Substitutions in a nanobody against a DUF5675 domain-containing protein

The target was a DUF5675 domain-containing protein from Planctomycetota: MAAVTKNYRVDGRDDYTLTYQKKWNGTYEIHCSRHPHNPQSRSMNDCHLGSDGKVCVASGKEPRSLDKAKAIGMAFAEGYSHYVRTGIFPNGAKRVNV

The starting nanobody, numbered sequentially like the target, was: QVQLQESGGGLVQAGDSLRLSCTTSGSPLIFIGLGWFRQAPGEEREFGASISVLFYENYADSVKGRFTISRDNAKNTVYLQMNSLKAEDTAVYYCAAITPFTRSTGSGYKYWGQGTQVTVSS

A model of the two together, with the target as the first chain:
């Protein structure tokens, strides 16, 4: 059950270290061990990062291939970098101004 | 800039199903949170459903259990599967997007499609 670790930089300034680990049930977990400081809410529902560094994907939607896991990891990093500066994660749910 | 194009609207009978599509361009869908909104004649636009980049789904109470939002990031498309349609579901349906690339104005859905008409006859 080898893990794959990749570094990713958002906007030339925010560094991420993401680890993709395949589990026995065939899904991948994504763990973020390096990320920018978060001055916003640290609630998992708002920032999508658990206190243990797990990137929180909706239940039942966990990726089943490394390529999909990497795509989710990159989307998380882009969204998180935006979130720490604006308070808005591209989640489609909690931002009400239409 | 993100462009959104809805499709799949039409005239159906109560109890029928219909699937709407929203195709995106200008940014990869993997970075985009999407919502579906609807507007009946003479009414304000109301929230229907949304899906985040991490696949979290939200639904208005009036459609919960009947509508399902999903995303296919490889095809740059988000879907709204509408089952058990009712006359009160008649509206123009809009997809809308939140992206992380909008630097200063990220207070909500900034990008909107032109809409697709759904008409449910009884």
């Amino acid at each position: 059950m080898a893990a794959v670790t990749k570094n990713y930089r958002v906007d030339g300034r925010d560094d991420y270290t993401l680890t993709y680990q395949k589990k026995w049930n065939g899904t991948y977990e994504i763990h973020c061990s390096r990320h920018p400081h978060n001055p916003q809410s640290r609630s998992m529902n708002d920032c999508h990062l658990g206190s243990d560094g797990k990137v929180c994907v909706a239940s039942g939607k966990e990726p089943r291939s490394l390529d999909k896991a990497k795509a989710i990891g990159m989307a998380f990093a882009e969204g998180y970098s935006h979130y720490v500066r604006t308070g808005i994660f591209p989640n489609g749910a909690k931002r009400v101004n239409v | 800039q993100v462009q959104l194009q809805e499709s799949g609207g039409g005239l159906v009978q109560a109890g029928d199903s219909l699937r709407l599509s929203c195709t995106t361009s200008g940014s990869p869908l993997i970075f985009i949170g999407l919502g579906w909104f609807r507007q009946a004649p003479g009414e304000e636009r109301e929230f229907g459903a949304s899906i985040s980049v991490l696949f979290y789904e939200n639904y208005a109470d009036s459609v919960k259990g009947r509508f399902t939002i999903s995303r296919d990031n490889a095809k740059n498309t988000v879907y709204l599967q509408m089952n058990s349609l009712k006359a009160e579901d008649t509206a123009v349906y809009y997809c809308a997007a939140i992206t992380p690339f909008t630097r200063s104005t990220g207070s909500g859905y900034k990008y909107w499609g032109q809409g697709t008409q759904v008409t449910v006859s009884s």

Nothing was measured in the laboratory; all structures and effects on binding are model predictions.

The first trial combined I30Y in CDR1 with S52V and L54I in CDR2, and was predicted to be deleterious. In the parent sequence, I30 grazed target A71 and A75, S52 lay against target N91, and L54 packed against target H48, V57 and F89. The variant could not be placed reliably, so its contacts were unknown. Branching close to the backbone at 52 and 54 may have crowded the loop.

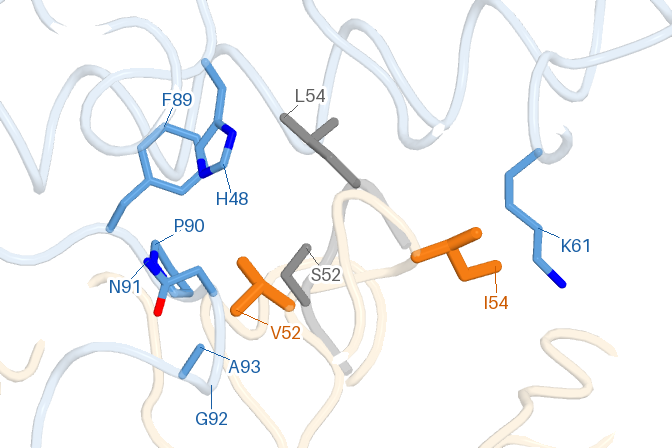
L54I and S52V laid onto the parent's pose near target H48, F89 and N91, with old side chains gray, new ones orange and target residues blue. In every panel, a dashed line is a polar contact in that particular model; the description keeps to bonds found in a majority of the models.

Pairing L54F with Y56D in CDR2 was also predicted to be deleterious. Y56 had rested against target H48, C56, V57 and A58 and hydrogen-bonded to the C56 backbone. Aspartate would replace that broad ring with a small charged group, a plausible cost, but the binding mode was uncertain and its effect could not be separated from that of L54F.

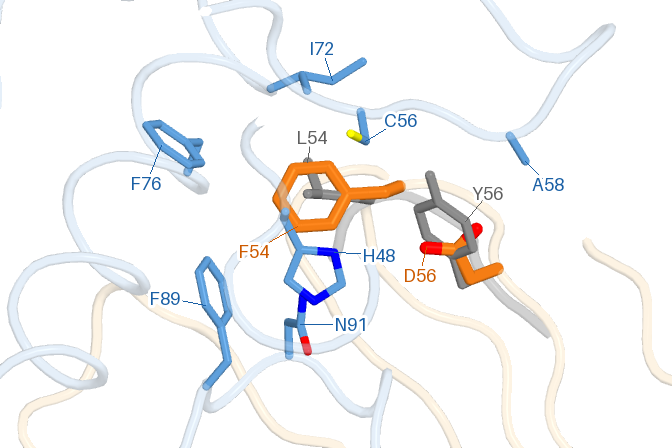
L54F and Y56D with target H48, C56, A58 and F89.

The CDR3 substitutions I98L and T102I together gave a deleterious prediction. I98 had packed against target P90, while T102 only brushed target H82. Leucine keeps isoleucine's hydrophobicity but changes its shape, and isoleucine removes threonine's hydroxyl. No dependable complex emerged to show which mattered.

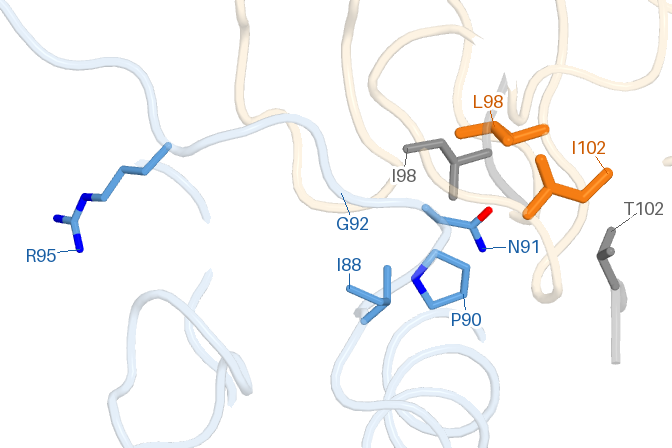
I98L and T102I near target I88, P90 and N91.

L54F with I98R was predicted to be deleterious. Arginine would bring a long, charged side chain to the nonpolar contact with target P90, which might suit it poorly. The variant's position was unresolved, and again L54F was not tested alone.

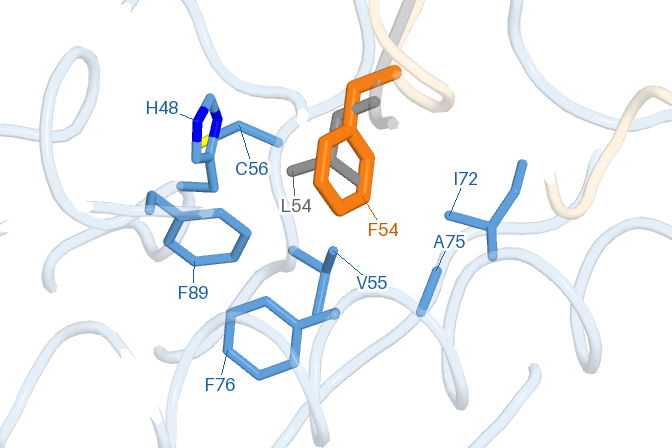
L54F with target H48, V55, I72, F76 and F89.

For V53Q in CDR2 with I98V, the predicted effect was deleterious. V53 had packed against A75 on a target helix, and its backbone hydrogen-bonded to that of target P90. Glutamine would make the A75 contact polar, and valine would shorten the reach of binder position 98. Both explanations remained inferences, as the variant found no convincing placement.

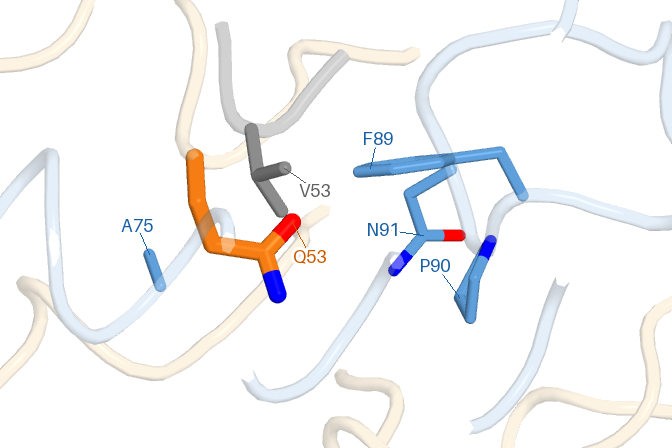
V53Q beside target A75, P90 and N91.

S52D with G108E in CDR3 was predicted to be neutral, and the parent sequence was kept. D52 stayed against target N91 and added a hydrogen bond to target H48. E108 only skimmed target V96 and N97, while binder F101 gained packing against target E78. The cost of shielding a carboxylate from water may have offset the new contacts.

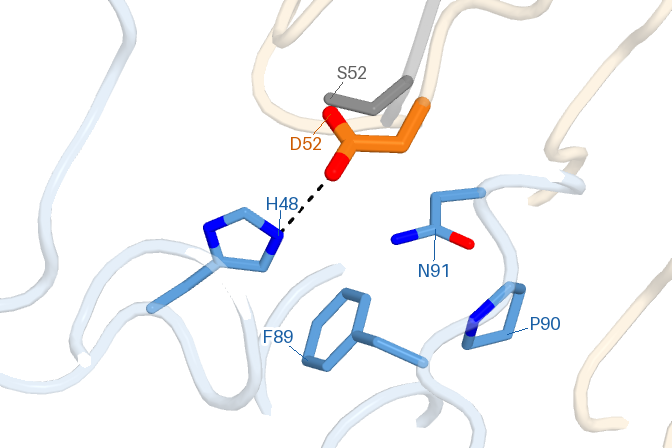
S52D with target H48 and N91.

The next trial joined F31G in CDR1 to F55W in CDR2, with a deleterious predicted result. F31 had covered target A75 and E78, and F55 had leaned on target K61. Glycine would strip away the ring facing the helix, while tryptophan would need more room. No trustworthy structure was available to distinguish these costs.

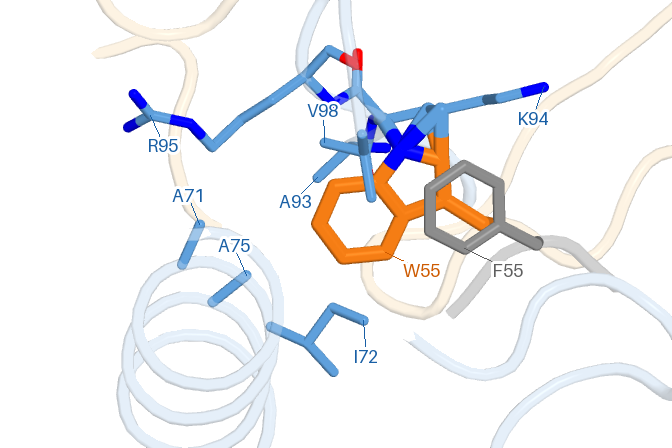
F55W with target A71, I72 and A75.

G33I in CDR1, with I98Y and G106M in CDR3, was predicted to be deleterious. G33 had lain lightly against target P90, which I98 also contacted, and G106 had grazed target I88. All three substitutions added bulk, perhaps too much around P90, although the variant's contacts could not be determined.

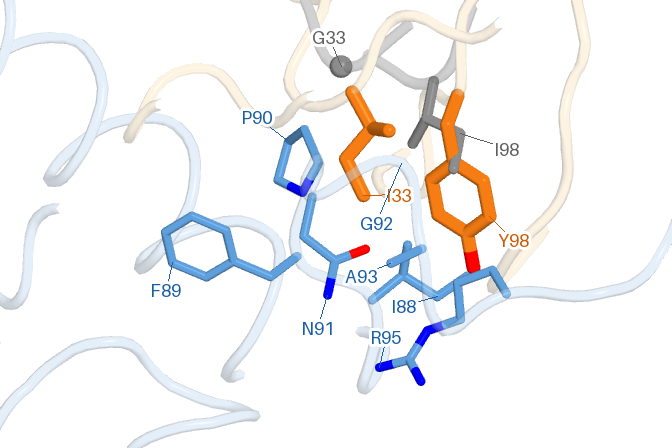
I98Y and G33I laid onto the parent's pose around target P90.

Combining S52D, F55G and Y56S in CDR2 produced a deleterious prediction. The variant lacked the rings that had met target K61, H48 and C56 through A58, and it had no clear binding mode. Since D52 had been tolerated earlier, losing that aromatic surface was the likelier cause.

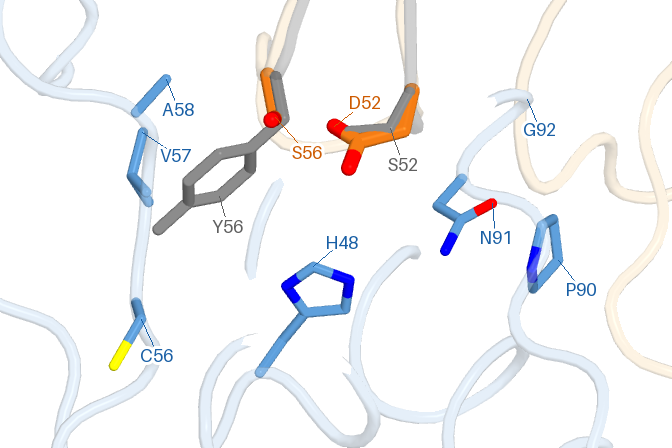
Y56S and S52D laid onto the parent's pose near target H48, C56 and N91.

S52G with G106P was predicted to be strongly beneficial, and this variant became the parent sequence. Where serine had packed against target N91, G52 only brushed target P90, N91 and G92. P106 made no lasting contact, giving up the glancing one with target I88. These contacts did not explain the gain. Glycine may have let CDR2 settle more comfortably, or proline may have stiffened CDR3, but neither was tested alone.

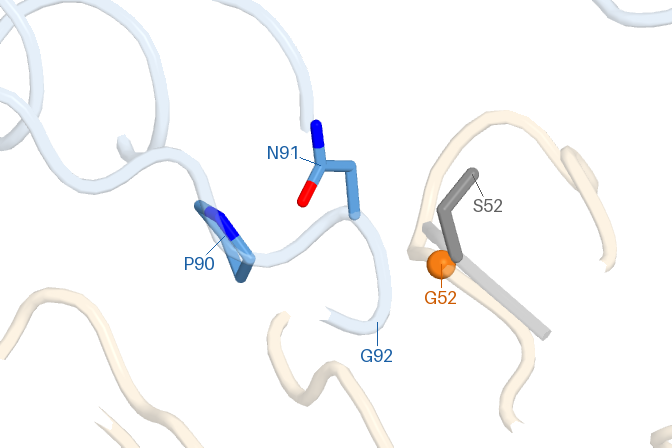
S52G beside target P90, N91 and G92.

On this new parent sequence, I30V, P100A and P106V were predicted to be strongly deleterious. P100 in CDR3 had packed against target E78 and H82, whereas I30 made only light contact and P106 none that persisted. Removing both prolines could have loosened the loop and reduced its packing on the helix, though the variant was not placed with any certainty.

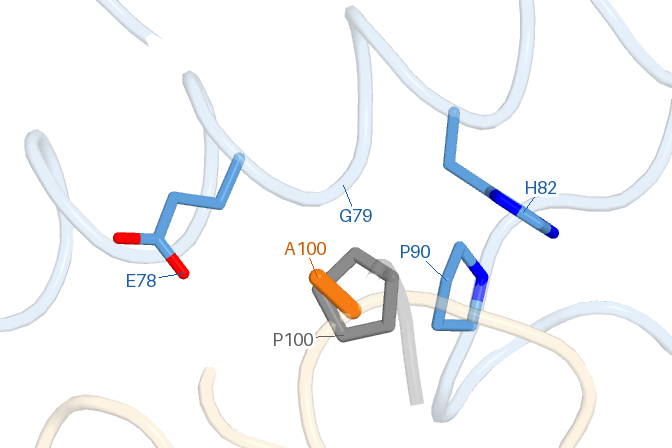
P100A with target E78, G79 and H82.

A strongly deleterious prediction followed for Y56P with the CDR3 substitutions T102D and S107K. T102 and S107 had been marginal, brushing target H82 and target I88 and N97, respectively. Proline would remove Y56's extensive contact with target H48 and C56 through A58, and constrain the backbone. That seemed the likeliest cost, but the new charges could also have contributed, and the complex remained undefined.

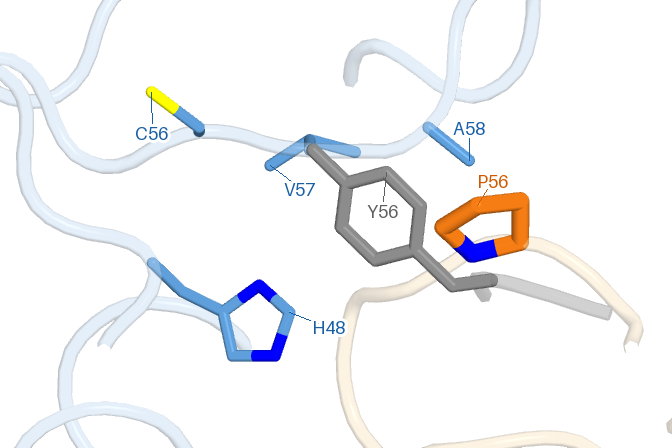
Y56P laid onto the parent's pose beside target H48, C56, V57 and A58.

I30Y, S50Y and F101L together were predicted to be strongly deleterious. S50 in CDR2 had sat against target G92 and hydrogen-bonded to its backbone, a close approach that may leave no room for tyrosine. I30 and F101 had only grazed the target helix. No reliable model of the bound variant was obtained to check this.

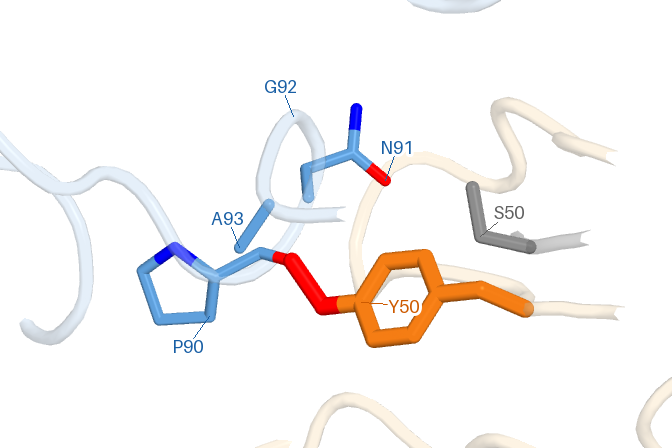
S50Y near target P90, N91, G92 and A93.

L54F and E57Q in CDR2, combined with P106Q, were predicted to be beneficial, and all three entered the parent sequence. L54 had packed against target H48, V57, F76 and F89. F54 gave up target V57 but kept the others, reached target V55, I72 and G92, and retained the backbone hydrogen bond to target A58. Q57 lost glutamate's faint contact with target K61, and Q106 brushed target I88.

Elsewhere, binder I30 gained packing on target A71, and the backbones of binder F31 and V53 gained hydrogen bonds to target N91. Binder F55 lost its contact with target I72, P100 its packing on target H82, and Y56 its hydrogen bond to target C56. The larger ring at 54 plausibly filled a mostly hydrophobic pocket better, though it was not isolated. Its earlier setbacks may have reflected the accompanying Y56D and I98R, or the different parent sequence.

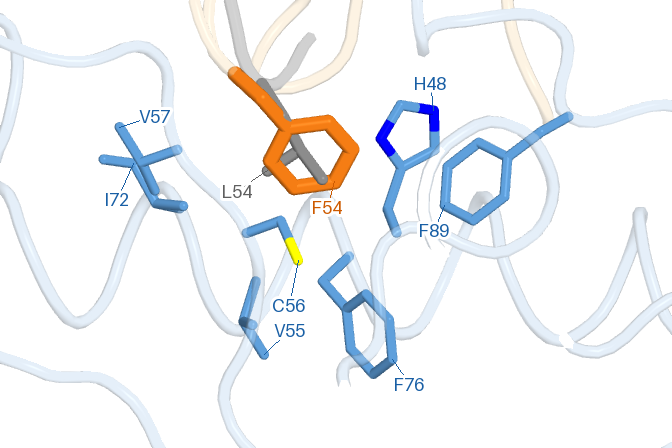
L54F among target H48, V55, I72, F76 and F89.

From there, F31Y, V53L and F55R were predicted to be strongly deleterious. F31 had packed against target M74, A75 and E78, and V53 against target A75 and N91, so even modest enlargement might have crowded the helix. Arginine at 55 would also put a positive charge near target K61. The variant's placement was too uncertain to favor either explanation.

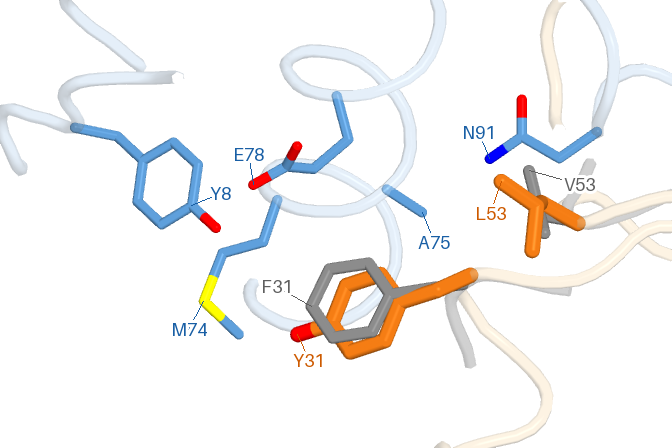
F31Y and V53L laid onto the parent's pose near target M74, A75, E78 and N91.

The predicted effect of V53Y and F55W with R103D in CDR3 was strongly deleterious. R103 had formed a salt bridge with target D11, despite lying near the like charge of target R13. Aspartate would reverse both relationships, while the larger rings might crowd the contacts with target A75 and K61. No credible bound arrangement emerged.

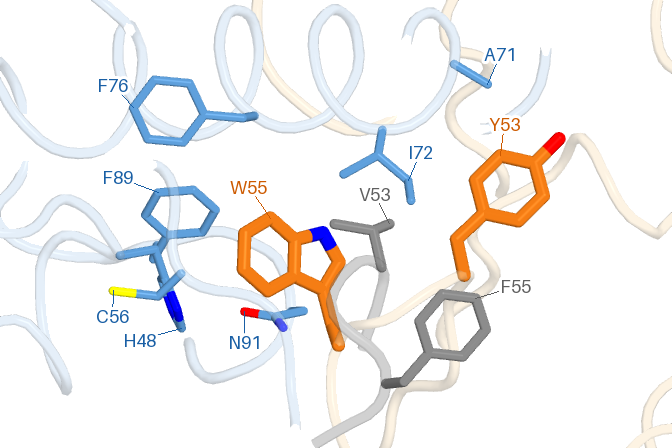
V53Y and F55W with target A71, I72, F76 and N91.

F31E with Y109V in CDR3 was predicted to be strongly deleterious. Glutamate would replace the ring against the target helix with a negative charge near target E78, and valine might not reach target V96 as Y109 had. The variant's contacts were unresolved, so neither cost could be confirmed.

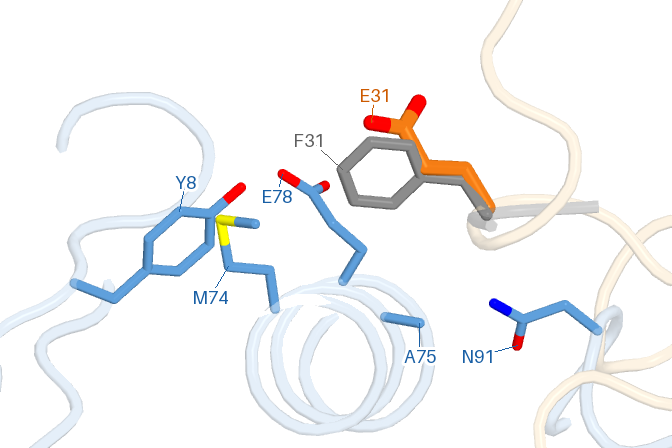
F31E laid onto the parent's pose near target M74, A75 and E78.

The best design carried S52G, L54F, E57Q and G106Q relative to the start. It was predicted to be much better, with moderate confidence in its modelled interface.

Its sequence was: QVQLQESGGGLVQAGDSLRLSCTTSGSPLIFIGLGWFRQAPGEEREFGASIGVFFYQNYADSVKGRFTISRDNAKNTVYLQMNSLKAEDTAVYYCAAITPFTRSTQSGYKYWGQGTQVTVSS

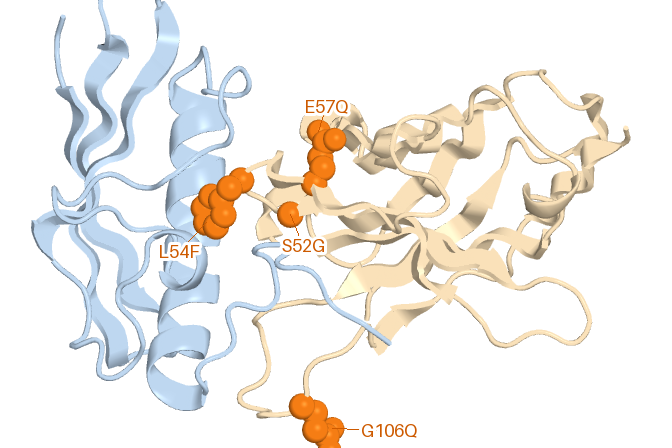
The final complex, with the target pale blue, the binder pale orange and side chains that differ from the start as orange spheres.

The predictions favored an interface centered on CDR2: phenylalanine at binder position 54 among target H48, I72, F76 and F89, tyrosine at 56 along target C56 through A58, and phenylalanine at 55 against target K61. Beside the target's P90 to G92 loop, they favored glycine at binder position 52 and retention of the small S50 and G33. Hydrophobic binder residues F31 and V53 met the target helix at A75, I98 met target P90, and P100 met target E78. Binder R103 paired with target D11, Y109 covered target V96, and framework residues F37 and W112 packed against target V98.

The predictions disfavored variants that removed the rings at binder positions 31, 55 or 56, enlarged 33, 50 or 53, or replaced I98 or P100. Because every trial combined substitutions, these were preferences for combinations, and the contribution of each position remained an inference.